The target is Der p 5, an allergen of the house dust mite Dermatophagoides pteronyssinus. Its site is a helical surface that mixes nonpolar and charged side chains, and the binder is a 125-residue nanobody. All structures and binding effects described here are computed rather than measured.

Target sequence: MKFIIAFFVATLAVMTVSGEDKKHDYQNEFDFLLMERIHEQIKKGELALFYLQEQINHFEEKPTKEMKDKIVAEMDTIIAMIDGVRGVLDRLMQRKDLDIFEQYNLEMAKKSGDILERDLKKEEARVKKIEV

Starting nanobody: EVQLLESGGGEVQPGGSLRLSCAASGFTFSDFPMDWYRQAPGKQREWVSTISLSGLTAYAESVKGRFTISRDNAKNTLYLQMSSLRAEDTAVYYCAKPNPFSLRGPQNPRNVDYWGQGTLVTVKP

The two are predicted to dock like this:
């Protein structure tokens, strides 16, 4: 699971070191590290949603106010993370200097964020229909 | 269910041309960058070309200048125009859809979510 991040960073590092007079864009190296952090945030969101689904399963079996409040707070946390990642992605996607690697990964990160948001809305509906 | 259906393969003389198509269904085609891969007899599957949503394209060095990737989002179809074909282009060609959670970039087959069945291109010696 960690090999793609290490390989990706190592490949770009070799490219940026290959020519000092190239003045390889510090933004390209920064953008590459930023894409790595975006990937980490998406993975955290995916995991958080998985555990939230488990909590919602238990909530459906034995509904309590305390469980509902906790689940809603965790949903708000996941929503805030998704919104933060989307904001960064929207800014990066406006750039005209992206190469195919950067563009491809940004497009996939945007899509995965959209999927997480869709799935979170489904879980929100599960919780909303149960009054406590 | 995701389906990718390649067509347009066949036998061709050296120097000839073929146009491959990949009909996509079961997902929102316009949301994804798309790839072509190929697998020659006895070899590993290798990346051929990628097209992004913004229209950026990239090609394997062995096909650059001879192959052109394109897409028609209204028809949910990916294309590969191949020209100046050579014997070493003989392979099964695959359309590929990436996994949005993989984030491994193009050129890595582990990034692929779904493969088509493939279409055979044979360039006669």
């Amino acid at each position: 699971m960690k090999f793609i991040i290490a390989f990706f960073v190592a490949t770009l590092a070799v490219m940026t070191v290959s020519g000092e007079d190239k003045k390889h864009d510090y933004q390209n190296e920064f953008d590459f590290l930023l894409m790595e952090r975006i990937h980490e945030q998406i993975k955290k969101g995916e995991l958080a949603l998985f555990y939230l689904q488990e909590q919602i399963n238990h909530f459906e079996e034995k509904p309590t106010k305390e469980m509902k409040d906790k689940i809603v707070a965790e949903m708000d946390t996941i929503i805030a993370m998704i919104d933060g990642v989307r904001g960064v992605l929207d800014r990066l996607m406006q750039r005209k200097d992206l190469d195919i690697f950067e563009q491809y990964n940004l497009e996939m990160a945007k899509k995965s964020g959209d999927i997480l948001e869709r799935d979170l809305k489904k879980e929100e509906a599960r919780v909303k229909k149960i009054e406590v | 269910e995701v389906q990718l259906l390649e067509s347009g393969g066949g036998e061709v003389q050296p120097g000839g041309s073929l146009r491959l198509s990949c009909a996509a269904s079961g997902f929102t085609f316009s949301d994804f960058p798309m790839d072509w891969y190929r697998q020659a007899p006895g070899k590993q599957r290798e990346w051929v070309s990628t097209i992004s949503l913004s229209g950026l394209t990239a090609y394997a060095e062995s096909v650059k200048g001879r192959f052109t990737i394109s897409r028609d989002n209204a028809k949910n179809t990916l294309y590969l125009q191949m020209s100046s074909l050579r014997a070493e282009d003989t392979a099964v060609y695959y359309c590929a859809k990436p996994n949005p959670f993989s984030l491994r970039g193009p050129q890595n087959p582990r990034n692929v979510d779904y493969w088509g069945q493939g279409t055979l291109v044979t360039v006669k010696p």

Numbering is sequential along each chain and follows no antibody scheme. Each trial makes replacements in the incumbent, the best binder so far. Both chains have an F101.

Trial 1 makes F32Y in CDR1, and predicted recognition of the target is about equal to the incumbent's. Tyrosine lies against target M108 and K111 as phenylalanine does, and its hydroxyl finds no partner. The shared ring seems to do the work, and F32 stays.

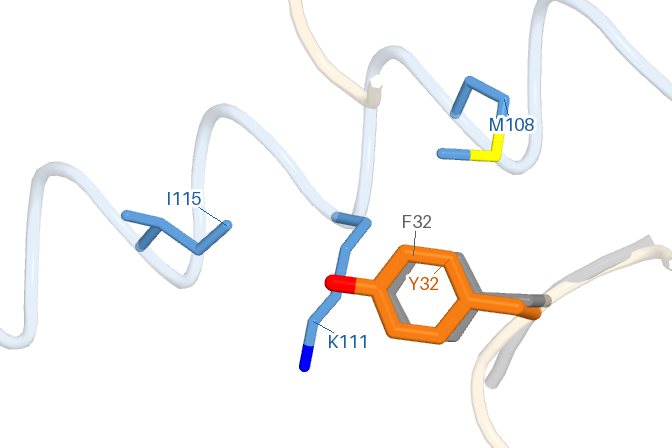
F32Y beside target M108, K111 and I115, with the old side chain gray, the new one orange and target residues blue. Each close-up shows one of several predicted models, with close polar atoms joined by dashes; the description keeps to bonds found in a majority of the models.

With Q107R introduced into CDR3 in trial 2, predicted affinity falls. Either side chain rests on target F101, but contacts shift elsewhere. Binder F32 and L103 both leave target M108, and L103 also leaves target N105. New contacts with target S112 and K43 apparently do not compensate, and the incumbent stands.

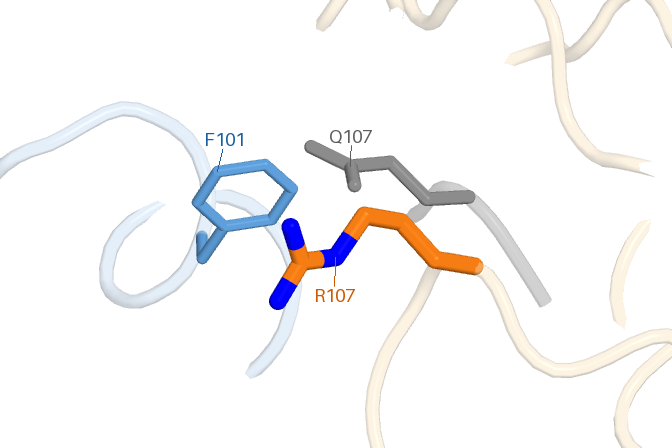
Q107R beside target F101.

Trial 3 pairs F32Y with L103R in CDR3, and the computed change in binding is a decrease. The leucine touches target H39, N105, M108 and A109, whereas arginine keeps only H39. Binder Y32 also loses target M108. Since F32Y alone is neutral, a charge in this largely nonpolar patch is the likelier cause, though the replacements may interact. Neither is kept.

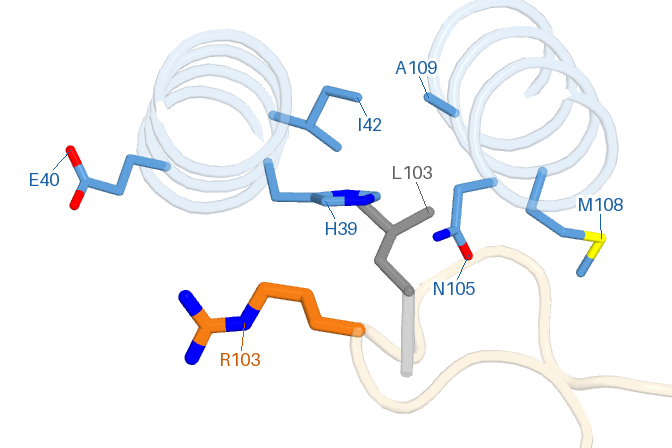
L103R among target H39, N105, M108 and A109.

Trial 4, L53S in CDR2, shows a steep decline from the incumbent in predicted affinity. The leucine leans on target E107 and makes a backbone hydrogen bond with it. The variant cannot be placed reliably, so its contacts are unknown. Serine could offer the same backbone bond, which suggests that leucine's bulk matters, and L53 stays.

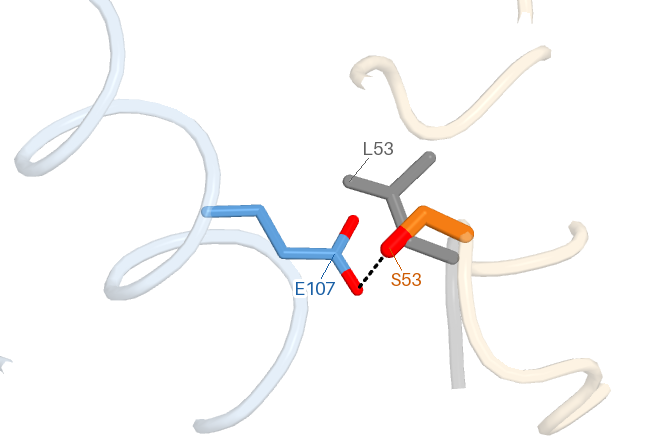
L53S beside target E107.

Given R104N and Q107N in CDR3 in trial 5, the binder is expected to bind much as before. Position 104 only grazes target N105 either way, and binder N107 keeps the contact with target F101. The hydrogen bond from binder D35 to target Y104 and the contact of binder L103 with target N105 disappear at no evident net cost. The incumbent is unchanged.

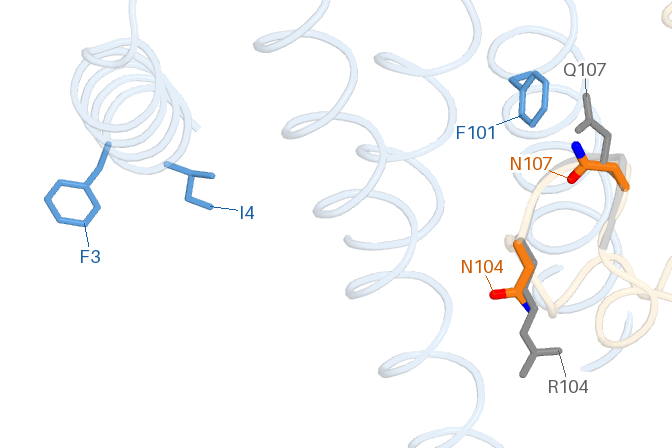
R104N and Q107N with target F3, I4 and F101.

In trial 6, modelled binding with F32Y and Q107R worsens sharply. The original residues touch target M108, K111 and F101, but the variant has no dependable structure for comparison. Tyrosine, harmless alone, may aggravate the disturbance around target M108 seen with Q107R. The pair is dropped.

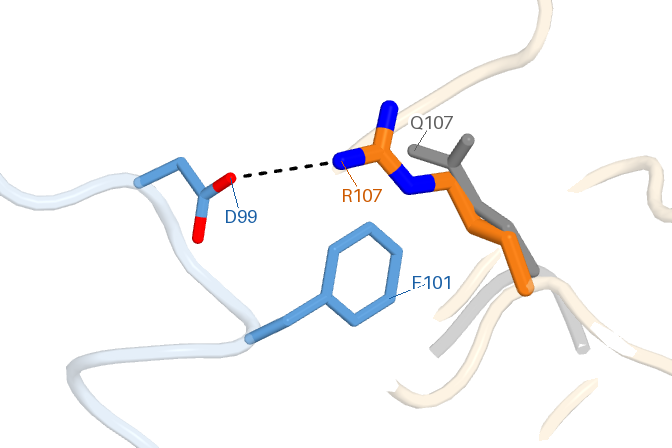
Q107R near target D99 and F101, with the old binder laid onto the new pose.

Trial 7 combines L56R in CDR2 with S102E in CDR3, and predicted recognition is greatly improved. Binder L56 touches target I100 and Q103. Arginine keeps I100, reaches target D99, and hydrogen bonds to Q103 and the backbone of target L98, as suits a long chain with a polar tip. Binder S102 hardly meets target H39, whereas E102 and its neighbour F101 both form backbone hydrogen bonds with it. This trial cannot divide the credit, and both replacements are carried forward.

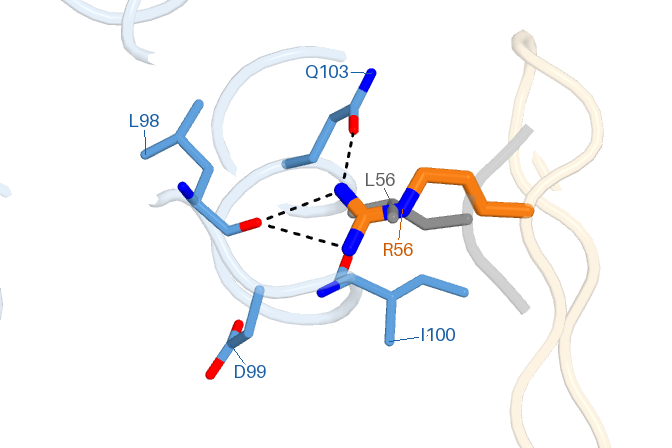
L56R among target L98, D99, I100 and Q103.

With F101N and P106V introduced into CDR3 in trial 8, computed affinity falls steeply. In the incumbent, binder F101 nestles among target I42, E46, S112, I115 and L116, while binder P106 lies against the rings of target F101 and Y104. No trustworthy complex emerges for the variant. Losing a large nonpolar side chain, a loop-stiffening proline or both could explain this, and neither replacement is kept.

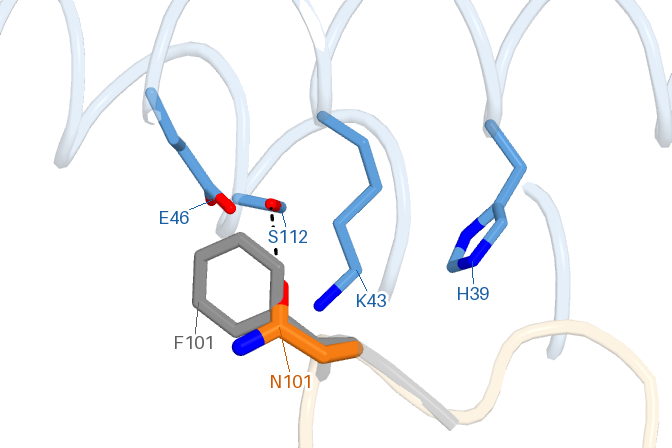
F101N near target H39, K43, E46 and S112, with the old binder laid onto the new pose.

Trial 9 makes Q107R again, now alongside R56 and E102, and the predicted change in binding is a slight increase. Arginine rests on target F101 as glutamine does, so the contacts do not explain the gain. The losses at target M108 seen in trial 2 do not recur, suggesting that the effect depends on the rest of the binder. R107 joins the incumbent.

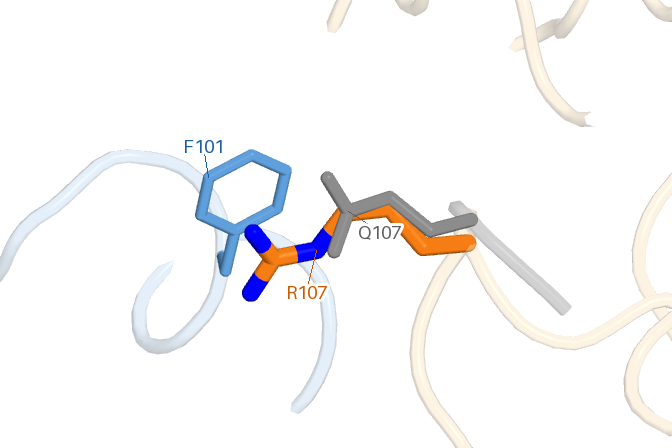
Q107R next to target F101.

Trial 10, the reversion E102S, shows no real departure from the incumbent in modelled affinity. Serine retains the backbone hydrogen bond with target H39, and the loop adds contacts with target D21 and K22 to no clear benefit. Glutamate thus looks dispensable here, which points tentatively to position 56 for the gain in trial 7. The incumbent keeps E102.

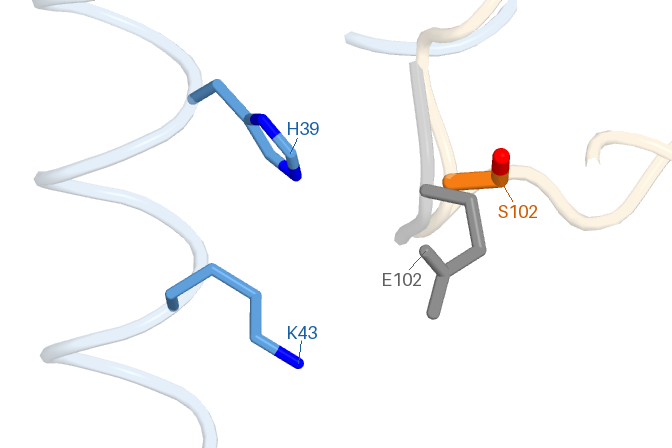
E102S beside target H39 and K43.

Given R56A and the CDR3 replacement N108D in trial 11, the binder is expected to bind slightly better. Alanine gives up target L98 and D99 but still touches I100. Binder position 108 has no lasting contact before or after. The contacts do not account for the improvement, and neither replacement is tested alone, but arginine's reach appears unnecessary in this setting. Both are carried forward.

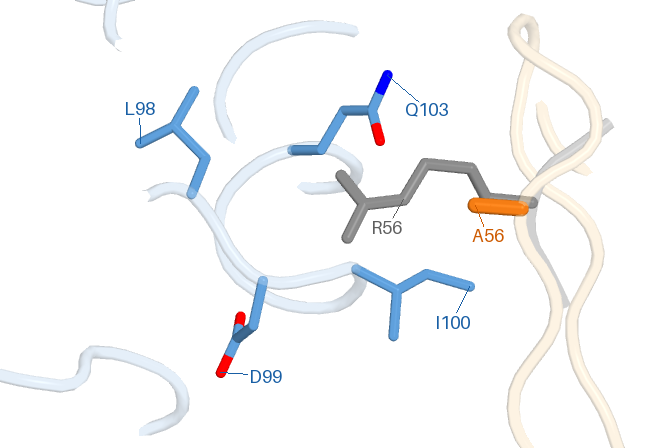
R56A among target L98, D99, I100 and Q103.

In trial 12, predicted binding with A56G and P106L worsens greatly. Lacking alanine's methyl group, glycine nearly loses target I100. Leucine still meets target F101 and Y104, but binder F32 leaves target M108, binder W47 leaves target F101, and binder D35 loses its hydrogen bond to target Y104. New polar contacts form with target H39, K43 and S112. Both replacements free the backbone and may unsettle the fit, and both are discarded.

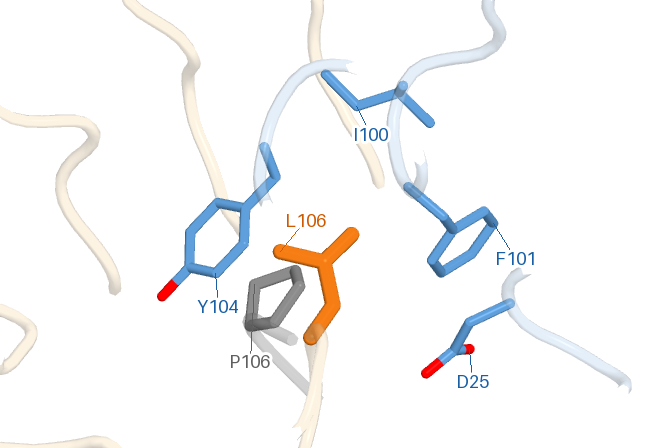
P106L with target D25, I100, F101 and Y104.

Trial 13 combines T50L in CDR2 with F101K, and computed recognition is far poorer. Leucine adds target I100 and F101 to threonine's contact with target Y104. Lysine keeps target E46 and gains a backbone hydrogen bond with target K43, but abandons I42, S112, I115 and L116 and loses the bond with H39. Binder F32, D35 and W47 lose contacts too. A charged tip is plausibly a poor substitute for a ring among nonpolar residues, although crowding by L50 may contribute. The incumbent stands.

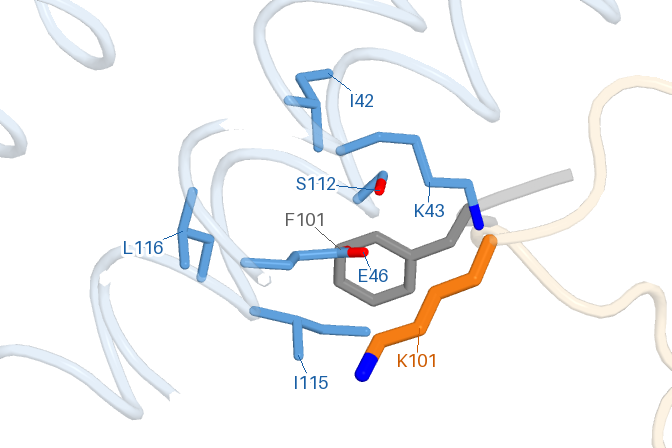
F101K among target I42, K43, E46, S112, I115 and L116.

With P106L and R107G introduced in trial 14, predicted affinity drops sharply. Binder P106 and R107 both lie against target F101, and the proline also meets target Y104. The variant's placement is too uncertain to read contacts from. Removing proline and adding glycine side by side may leave CDR3 too flexible, and the pair is not kept.

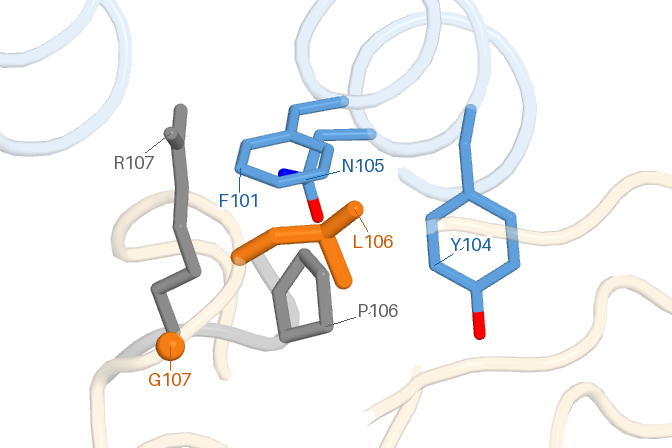
P106L and R107G near target F101, Y104 and N105, with the old binder laid onto the new pose.

The best design is the incumbent from trial 11. It differs from the start by L56A, S102E, Q107R and N108D, and is predicted to bind far better.

Final nanobody: EVQLLESGGGEVQPGGSLRLSCAASGFTFSDFPMDWYRQAPGKQREWVSTISLSGATAYAESVKGRFTISRDNAKNTLYLQMSSLRAEDTAVYYCAKPNPFELRGPRDPRNVDYWGQGTLVTVKP

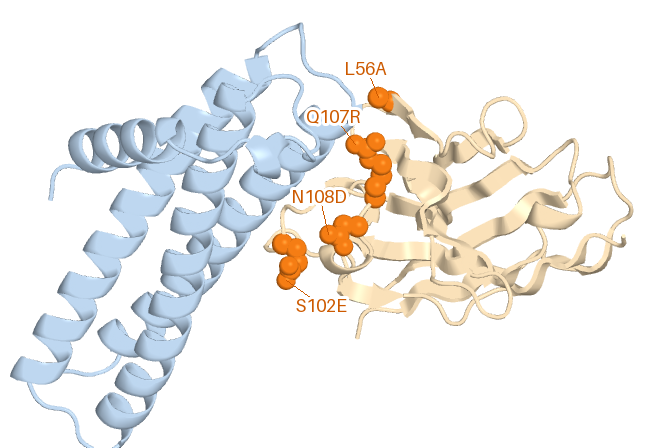
The final complex, with the target pale blue, the binder pale orange and side chains that differ from the start as orange spheres.

The predictions favor a binder that covers the nonpolar parts of these helices. In CDR3, that means an aromatic F101 against target I42, I115 and L116, a nonpolar L103 against target M108 and A109, and P106 against target F101 and Y104, although the evidence for each comes from paired replacements. They also favor leucine at binder position 53 beside target E107, and a ring at position 32 over target M108 and K111.

Other binder positions allow more choice. Alanine or arginine at 56 maintains contact with target I100, serine or glutamate serves at 102, and arginine at 107 helps slightly only once 56 and 102 have changed. The predictions argue against shrinking L53 to serine, and against combinations that put polar or charged residues at 101 or 103, remove P106, or introduce glycine at 56 or 107.